Designing an antibody Fv against a glutaredoxin family protein

The target is a glutaredoxin family protein from Burkholderiaceae: MTKVASLTLYGRVWCHLCEDMRAALEPLLAEFGAQVTVIDVDTDPLLEARYNERVPVLVCDGVELCHYHFDEVRVRAALAAHATLAS

The starting Fv, numbered sequentially along each chain: VH: QVQLKQSGPGLVQPSQSLSITCTVSGFSLARYPVHWVRQSPGKGLEWLGVIKQIGRTYYNTPFTSRLSINKDNSKSQVFFKMNSLQSNDTAIYYCARRDHDSGDDVEYWGQGTLVTVSA VL: DILLTQSPVILSVSPGERVSFSCRASQSIDNDLHWYQQRTNGSPRLLIKYASESVDGIPSRFSGSGSGTDFTLSINSVESEDIADYYCQQTFSVIYTFGAGTKLELK

Here is the predicted structure of the unmutated complex.
Amino acid sequence: MTKVASLTLYGRVWCHLCEDMRAALEPLLAEFGAQVTVIDVDTDPLLEARYNERVPVLVCDGVELCHYHFDEVRVRAALAAHATLAS
Amino acid sequence: QVQLKQSGPGLVQPSQSLSITCTVSGFSLARYPVHWVRQSPGKGLEWLGVIKQIGRTYYNTPFTSRLSINKDNSKSQVFFKMNSLQSNDTAIYYCARRDHDSGDDVEYWGQGTLVTVSA
Amino acid sequence: DILLTQSPVILSVSPGERVSFSCRASQSIDNDLHWYQQRTNGSPRLLIKYASESVDGIPSRFSGSGSGTDFTLSINSVESEDIADYYCQQTFSVIYTFGAGTKLELK
Repeated sequence: MTKVASLTLYGRVWCHLCEDMRAALEPLLAEFGAQVTVIDVDTDPLLEARYNERVPVLVCDGVELCHYHFDEVRVRAALAAHATLAS
Repeated sequence: QVQLKQSGPGLVQPSQSLSITCTVSGFSLARYPVHWVRQSPGKGLEWLGVIKQIGRTYYNTPFTSRLSINKDNSKSQVFFKMNSLQSNDTAIYYCARRDHDSGDDVEYWGQGTLVTVSA
Repeated sequence: DILLTQSPVILSVSPGERVSFSCRASQSIDNDLHWYQQRTNGSPRLLIKYASESVDGIPSRFSGSGSGTDFTLSINSVESEDIADYYCQQTFSVIYTFGAGTKLELK
């Protein structure tokens, strides 16, 4: 069975760093057949308090991969690890 | 252009209330939090609180019982109120917006309001 | 609340010397630590953001390092205009805090 890696991006509306991270992530999502769920932290008081202005945060399997700026090395490594498990 | 303009001078009698209005232009209060900071001779810089994009507030612990921050997005105004002032509340009070989210990372500060609490 | 402890209280140096300011957090705050300068009768001025990132308009002699709990602001060659108070601030928590400050003075 093919397992699709699923990432979570915690962000906020009107957030330039969040837009930049999404744009940087897109080629890797396409390369690995992965998906991302974008969550607006302002929709949940607990998320707002937890993340505050520390957005964007990219998470895979409960583990933070990067925040503020995209870290291609860490994200690629995480996605590659999922691809190995699926094959 | 982003500006924060604070209301006028503050001479306050002991145990009275302080009210400062921060009027913003060049940005929406629905999109950016506004912070309040004071500078005093005894304690240097002190963060007082913030009103968040959606209107939620967080206050520095010593001020939770006497500080209230509100805003009116349609008027582009943030309202700072602090009760029960004492002489050690004498300070310059600032409203500020931090834009960590832009390429130039510019902070925007109000001009400051000198508040003197008579002894 | 997250306590920031700055040391020393006063730094006295000669012009042209390298100087370092210490800030220690009571818990890990990742890189959510910022440095401010405040000259006598001046407004606060952001010098370094996120522990080590440069800020436009700030002279390159200012630099920052550290992560977690221990942070350092450095001036590699002090100038007379650098006489000021220096504060660290954390933004890791929704309740921000400043350190008590370090005063820089020239001998």

All structures and binding effects described here are computed, not measured.

1. Heavy Y58D + light D30W + light S93Y + light V94I leaves predicted affinity about the same. In CDR-L1, light position 30 exchanges a salt bridge with target R54 for packing against target E64 and H67. Heavy position 58 moves its hydrogen bond from target E48 to N52. These trades may cancel out, and the starting design remains the incumbent.

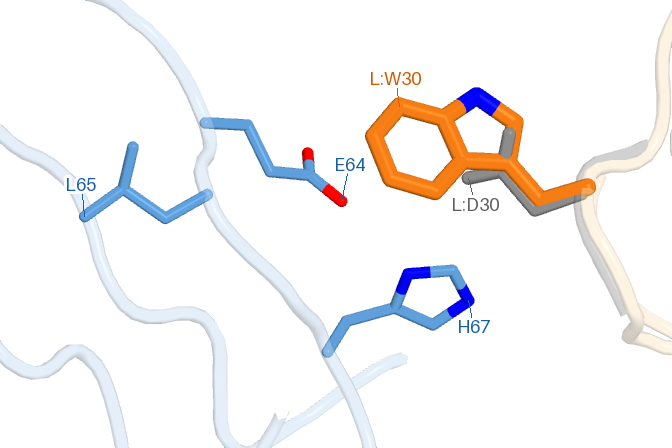
Light D30W near target E64 and H67, with the old binder laid onto the new pose, the old side chain gray, the new one orange and target residues blue. Here and below, any dashes link polar atoms that lie close in one sampled model; only those that persist from model to model count as bonds in the text.

2. Heavy Q53R + D99Y + D101H + G103D is predicted to strengthen binding. In CDR-H2, heavy R53 leaves the glutamine's partners, target R12 and E53, and forms salt bridges with target D40 and D42. In CDR-H3, heavy H101 trades hydrogen bonds to the backbone of target H16 and L17 for packing on Y68, while heavy Y99 and D103 make little contact. Charge pairing is a plausible cause, though no change is isolated. All four carry forward.

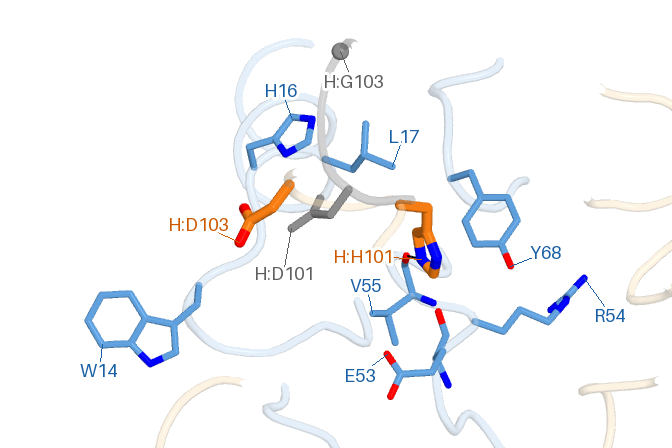
Heavy D101H and G103D near target W14, H16, L17 and Y68.

3. With heavy R31W + light T91I + light Y96R, predicted affinity decreases. Heavy W31 rests on target W14 as the arginine did, and the light I91 backbone bonds to target N52. In CDR-L3, light R96 gains a salt bridge with target E53 while heavy K52 loses its own, so the two may compete for one carboxylate. The incumbent stays.

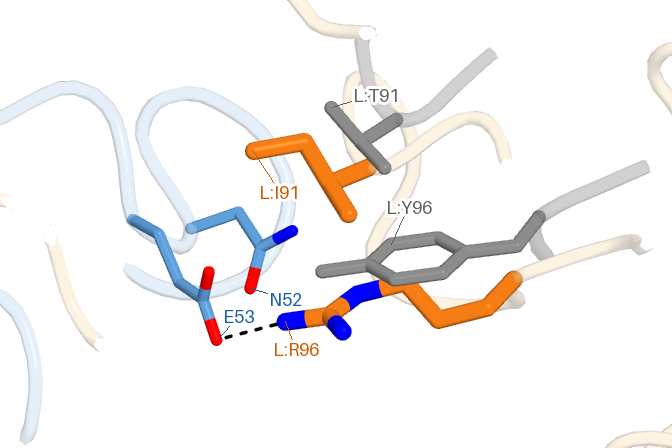
Light Y96R and T91I beside target N52 and E53.

4. Heavy R53S + heavy I54Y + heavy Y58S + light Y96N is strongly disfavored by the calculation. The short serines give up the salt bridges to target D40 and D42 and the hydrogen bond to E48. The pose shifts, and heavy K52 swaps its bonds with target N52 and E53 for one with E48. Packing of heavy Y54 on target D42 seems poor compensation.

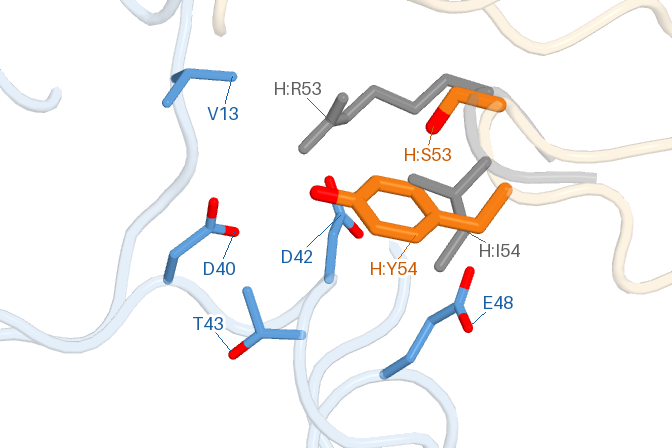
Heavy R53S and I54Y near target D40, D42 and E48.

5. The variant with heavy R31L + heavy H101R + light Y50M is predicted to bind more weakly. Both heavy positions keep their partners, target W14 and Y68 respectively, but in CDR-L2 the methionine only grazes target Y68, where the tyrosine packed. Light V94 also loses target A49. These modest differences do not clearly explain the result.

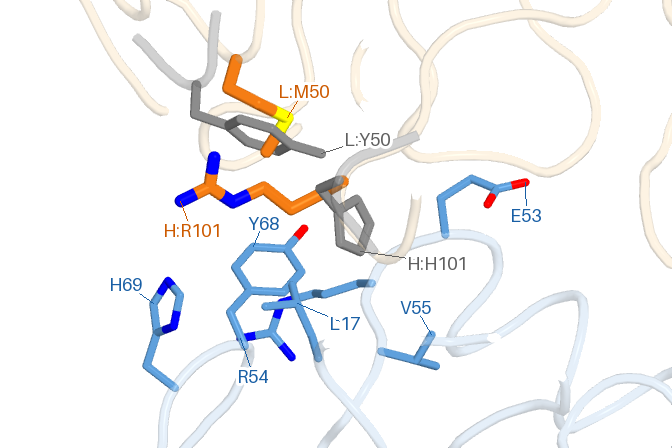
Heavy H101R and light Y50M around target Y68.

6. Heavy A30T + R53I + H101N + D103P is predicted to be harmful. Heavy I53 still lies against target D42 but has no charge to pair with it or with D40. Heavy N101 moves from target Y68 to L17 and the V55 backbone. Heavy P103 meets target H16, while heavy S102 loses its backbone bond there. The lost polar contacts probably outweigh the gains.

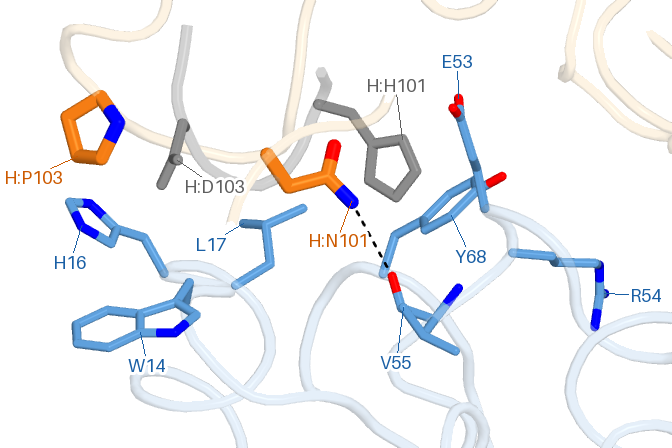
Heavy H101N and D103P near target H16, L17, V55 and Y68.

7. Heavy R53P + R56S + H100Y lowers predicted affinity. Removing both CDR-H2 arginines removes their salt bridges to target D40, D42 and E48. Heavy Y100 adds packing against target R12 and E53, which apparently cannot replace the positive charge facing this acidic surface.

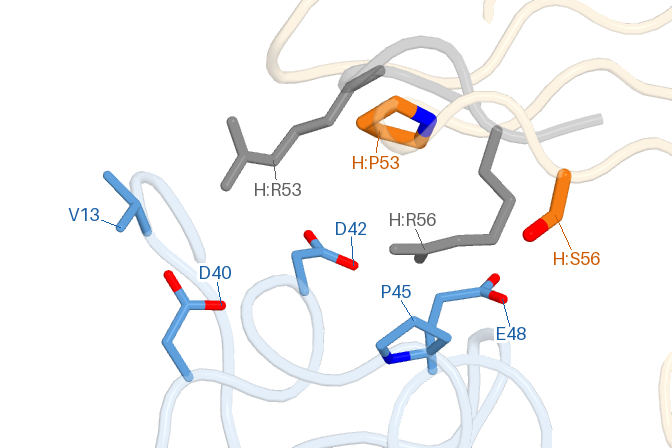
Heavy R53P and R56S near target D40, D42, P45 and E48.

8. Heavy R31P + K52E + R53E + D103N is predicted to weaken binding greatly. The complex cannot be placed reliably, so the new contacts are unknown. In the incumbent, heavy K52 pairs with target E53, and heavy R53 with target D40 and D42. Glutamates there would likely be repelled.

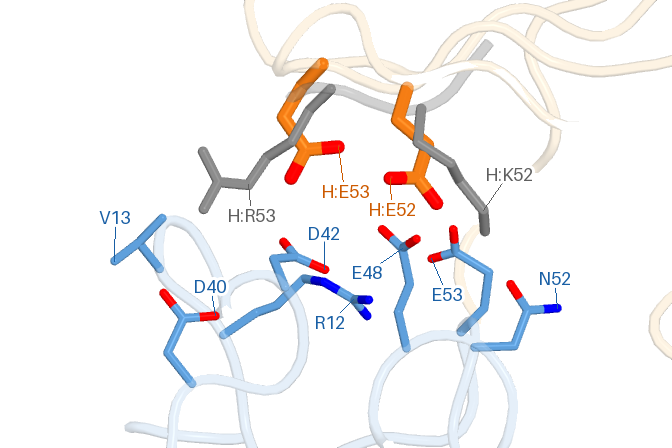
Heavy R53E and K52E, laid onto the earlier design's pose, near target D40, D42, E48 and E53.

9. With heavy R56K + heavy H101Y + light Y50P, predicted affinity increases. The larger ring of heavy Y101 reaches target L17 as well as Y68. Heavy K56 largely lets go of target E48, which forms a salt bridge with heavy K52 instead. Light P50 hardly reaches target Y68, but light N31 gains a hydrogen bond to target H67. With gains and losses so mixed, the cause is unclear. All three changes enter the incumbent.

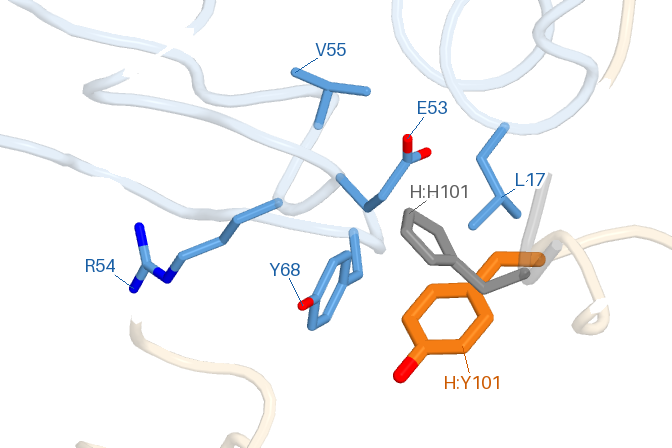
Heavy H101Y beside target L17 and Y68.

10. Heavy I54R + K56R + Y101H is favored by the calculation. Where isoleucine only packed against target D42, heavy R54 adds a salt bridge to D40 and contact with T43. Restored heavy R56 pairs with target E48 and bonds to the D42 backbone, while heavy H101 keeps target Y68 but loses L17. The pose shifts, turning heavy R53 toward target E53. Fuller coverage of the acidic patch may explain the gain. This becomes the incumbent, retaining only light Y50P from round 9.

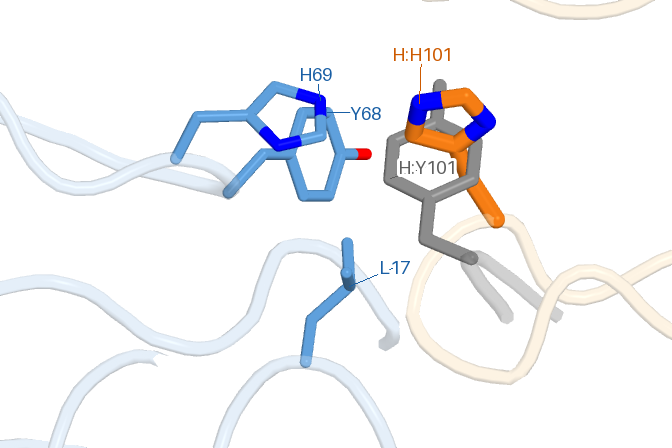
Heavy Y101H near target L17, Y68 and H69.

11. Heavy R53W + heavy S102N + light S93L brings a large drop in predicted affinity. Tryptophan spreads over target R12, D42 and E53 but forfeits the E53 salt bridge, and light L93 loses a backbone bond to target N52. Heavy N102 makes extensive contact with target C15, H16 and L17, suggesting that added packing is no substitute for those polar links.

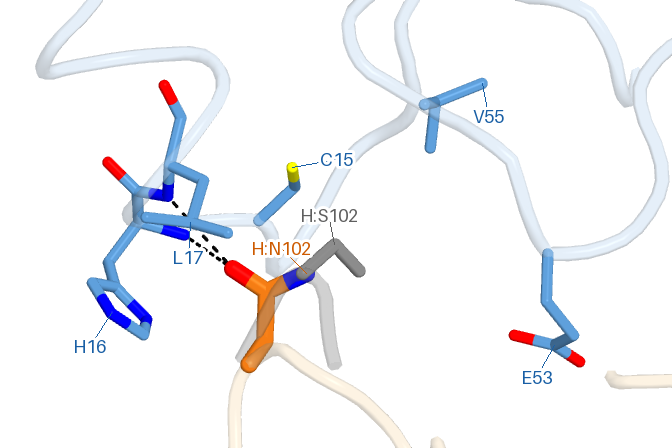
Heavy S102N beside target C15, H16 and L17.

12. With heavy P33V + R54G + S102K, the design is predicted to bind far more weakly. Glycine loses the arginine's hold on target D40, D42 and T43, a likely cost. Heavy K102 keeps the backbone bonds to target H16 and L17 but packs on C15 instead of V55. Heavy position 33 stays peripheral.

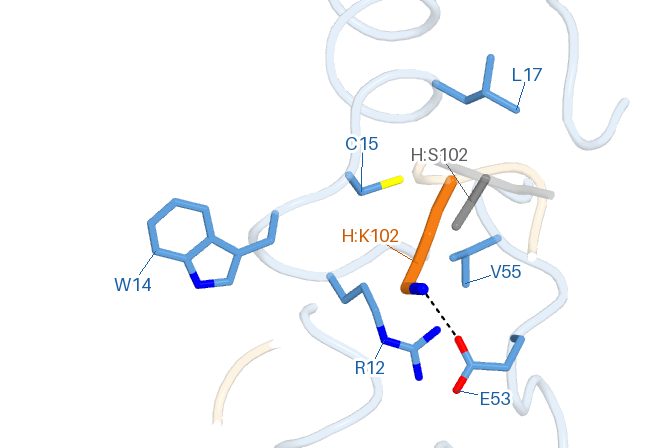
Heavy S102K near target C15, L17 and V55.

13. Heavy R53A + heavy R56G + light V94T is predicted to be very harmful. The trimmed CDR-H2 side chains lose salt bridges to target E53 and E48, along with the bond to the D42 backbone. Light T94 keeps target N52 but loses A49. As in round 7, stripping away both arginines is the likeliest explanation.

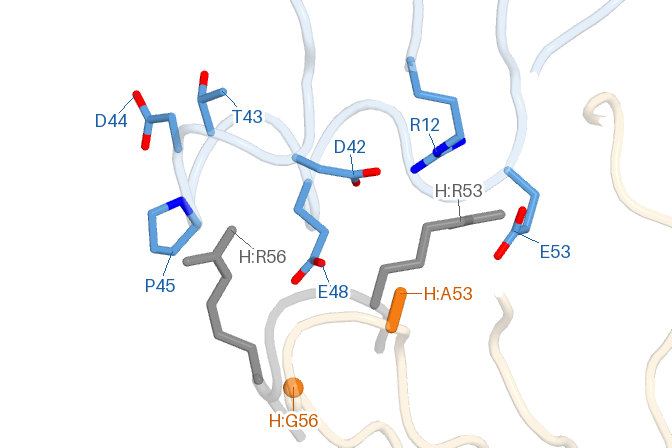
Heavy R56G and R53A near target R12, D42, E48 and E53.

14. For heavy R54N + heavy H101S + heavy S102K + light N31M, predicted affinity decreases sharply. Neutral heavy N54 offers a hydrogen bond to target E48 in place of the D40 salt bridge. CDR-H3 loses its packing on target Y68 and the backbone bonds from position 102 to target H16 and L17. Light M31 reaches target Y68, but that seems too little with two loops loosened.

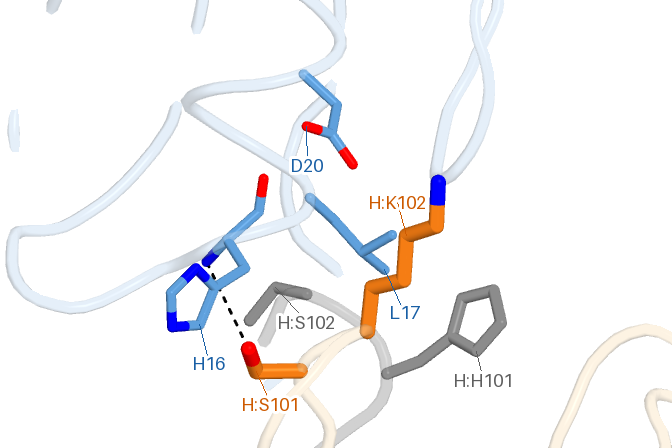
Heavy S102K and H101S near target H16, L17 and D20, with the old binder laid onto the new pose.

15. Heavy R54D + heavy D103G + light N31I is heavily disfavored by the calculation. Heavy D54 loses the salt bridge to target D40 and brings a negative charge near D42, probably a poor match. Heavy G103 drops the aspartate's hydrogen bond to the target H16 backbone. New packing of light I31 on target Y68 does not rescue the variant.

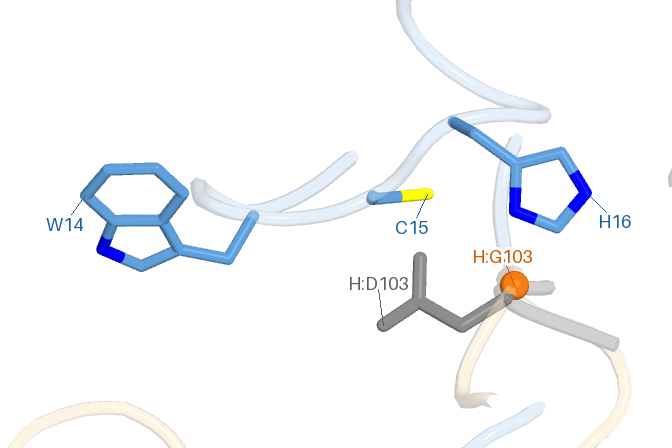
Heavy D103G beside target W14, C15 and H16.

16. Heavy K52Y + heavy D103I + light V94F is predicted to weaken binding substantially. Tyrosine lies against target E48 and N52 without the lysine's hydrogen bond to N52 or salt bridge to E53. Heavy I103 loses the bond to the target H16 backbone, while light F94 keeps the valine's partners. Replacing charged groups with bulk again appears costly, and the incumbent stays.

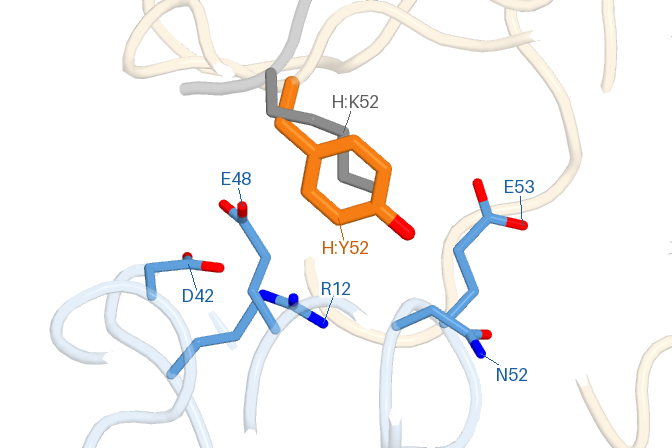
Heavy K52Y near target E48, N52 and E53.

The best design overall comes from round 10 and is predicted to bind far more tightly than the start. It carries heavy Q53R + I54R + D99Y + D101H + G103D and light Y50P: VH: QVQLKQSGPGLVQPSQSLSITCTVSGFSLARYPVHWVRQSPGKGLEWLGVIKRRGRTYYNTPFTSRLSINKDNSKSQVFFKMNSLQSNDTAIYYCARRYHHSDDDVEYWGQGTLVTVSA VL: DILLTQSPVILSVSPGERVSFSCRASQSIDNDLHWYQQRTNGSPRLLIKPASESVDGIPSRFSGSGSGTDFTLSINSVESEDIADYYCQQTFSVIYTFGAGTKLELK

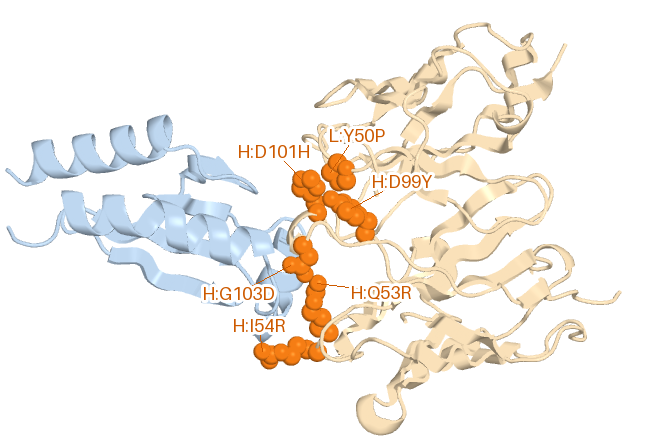
The whole final complex, with the target pale blue, the binder pale orange and side chains that differ from the start as orange spheres.

Above all, the predictions favor a positively charged CDR-H2 facing target D40, D42, E48 and E53. That means lysine at heavy 52 and arginines at heavy 53, 54 and 56, with heavy Y58 hydrogen bonding to target E48. Because changes always come in groups, these preferences are inferred from patterns across rounds.

In CDR-H3, the favored designs place a histidine or tyrosine ring at heavy 101 against target Y68, followed by serine and aspartate, which in the final model bond to the target backbone around H16 and L17. The light chain supplies the opposite charge to CDR-H2, with D30 and D32 pairing with target R54, while its CDR-L3 backbone and V94 hold target N52.

The predictions disfavor variants that put acidic or neutral residues in place of the CDR-H2 lysine and arginines, even when they gain packing in return.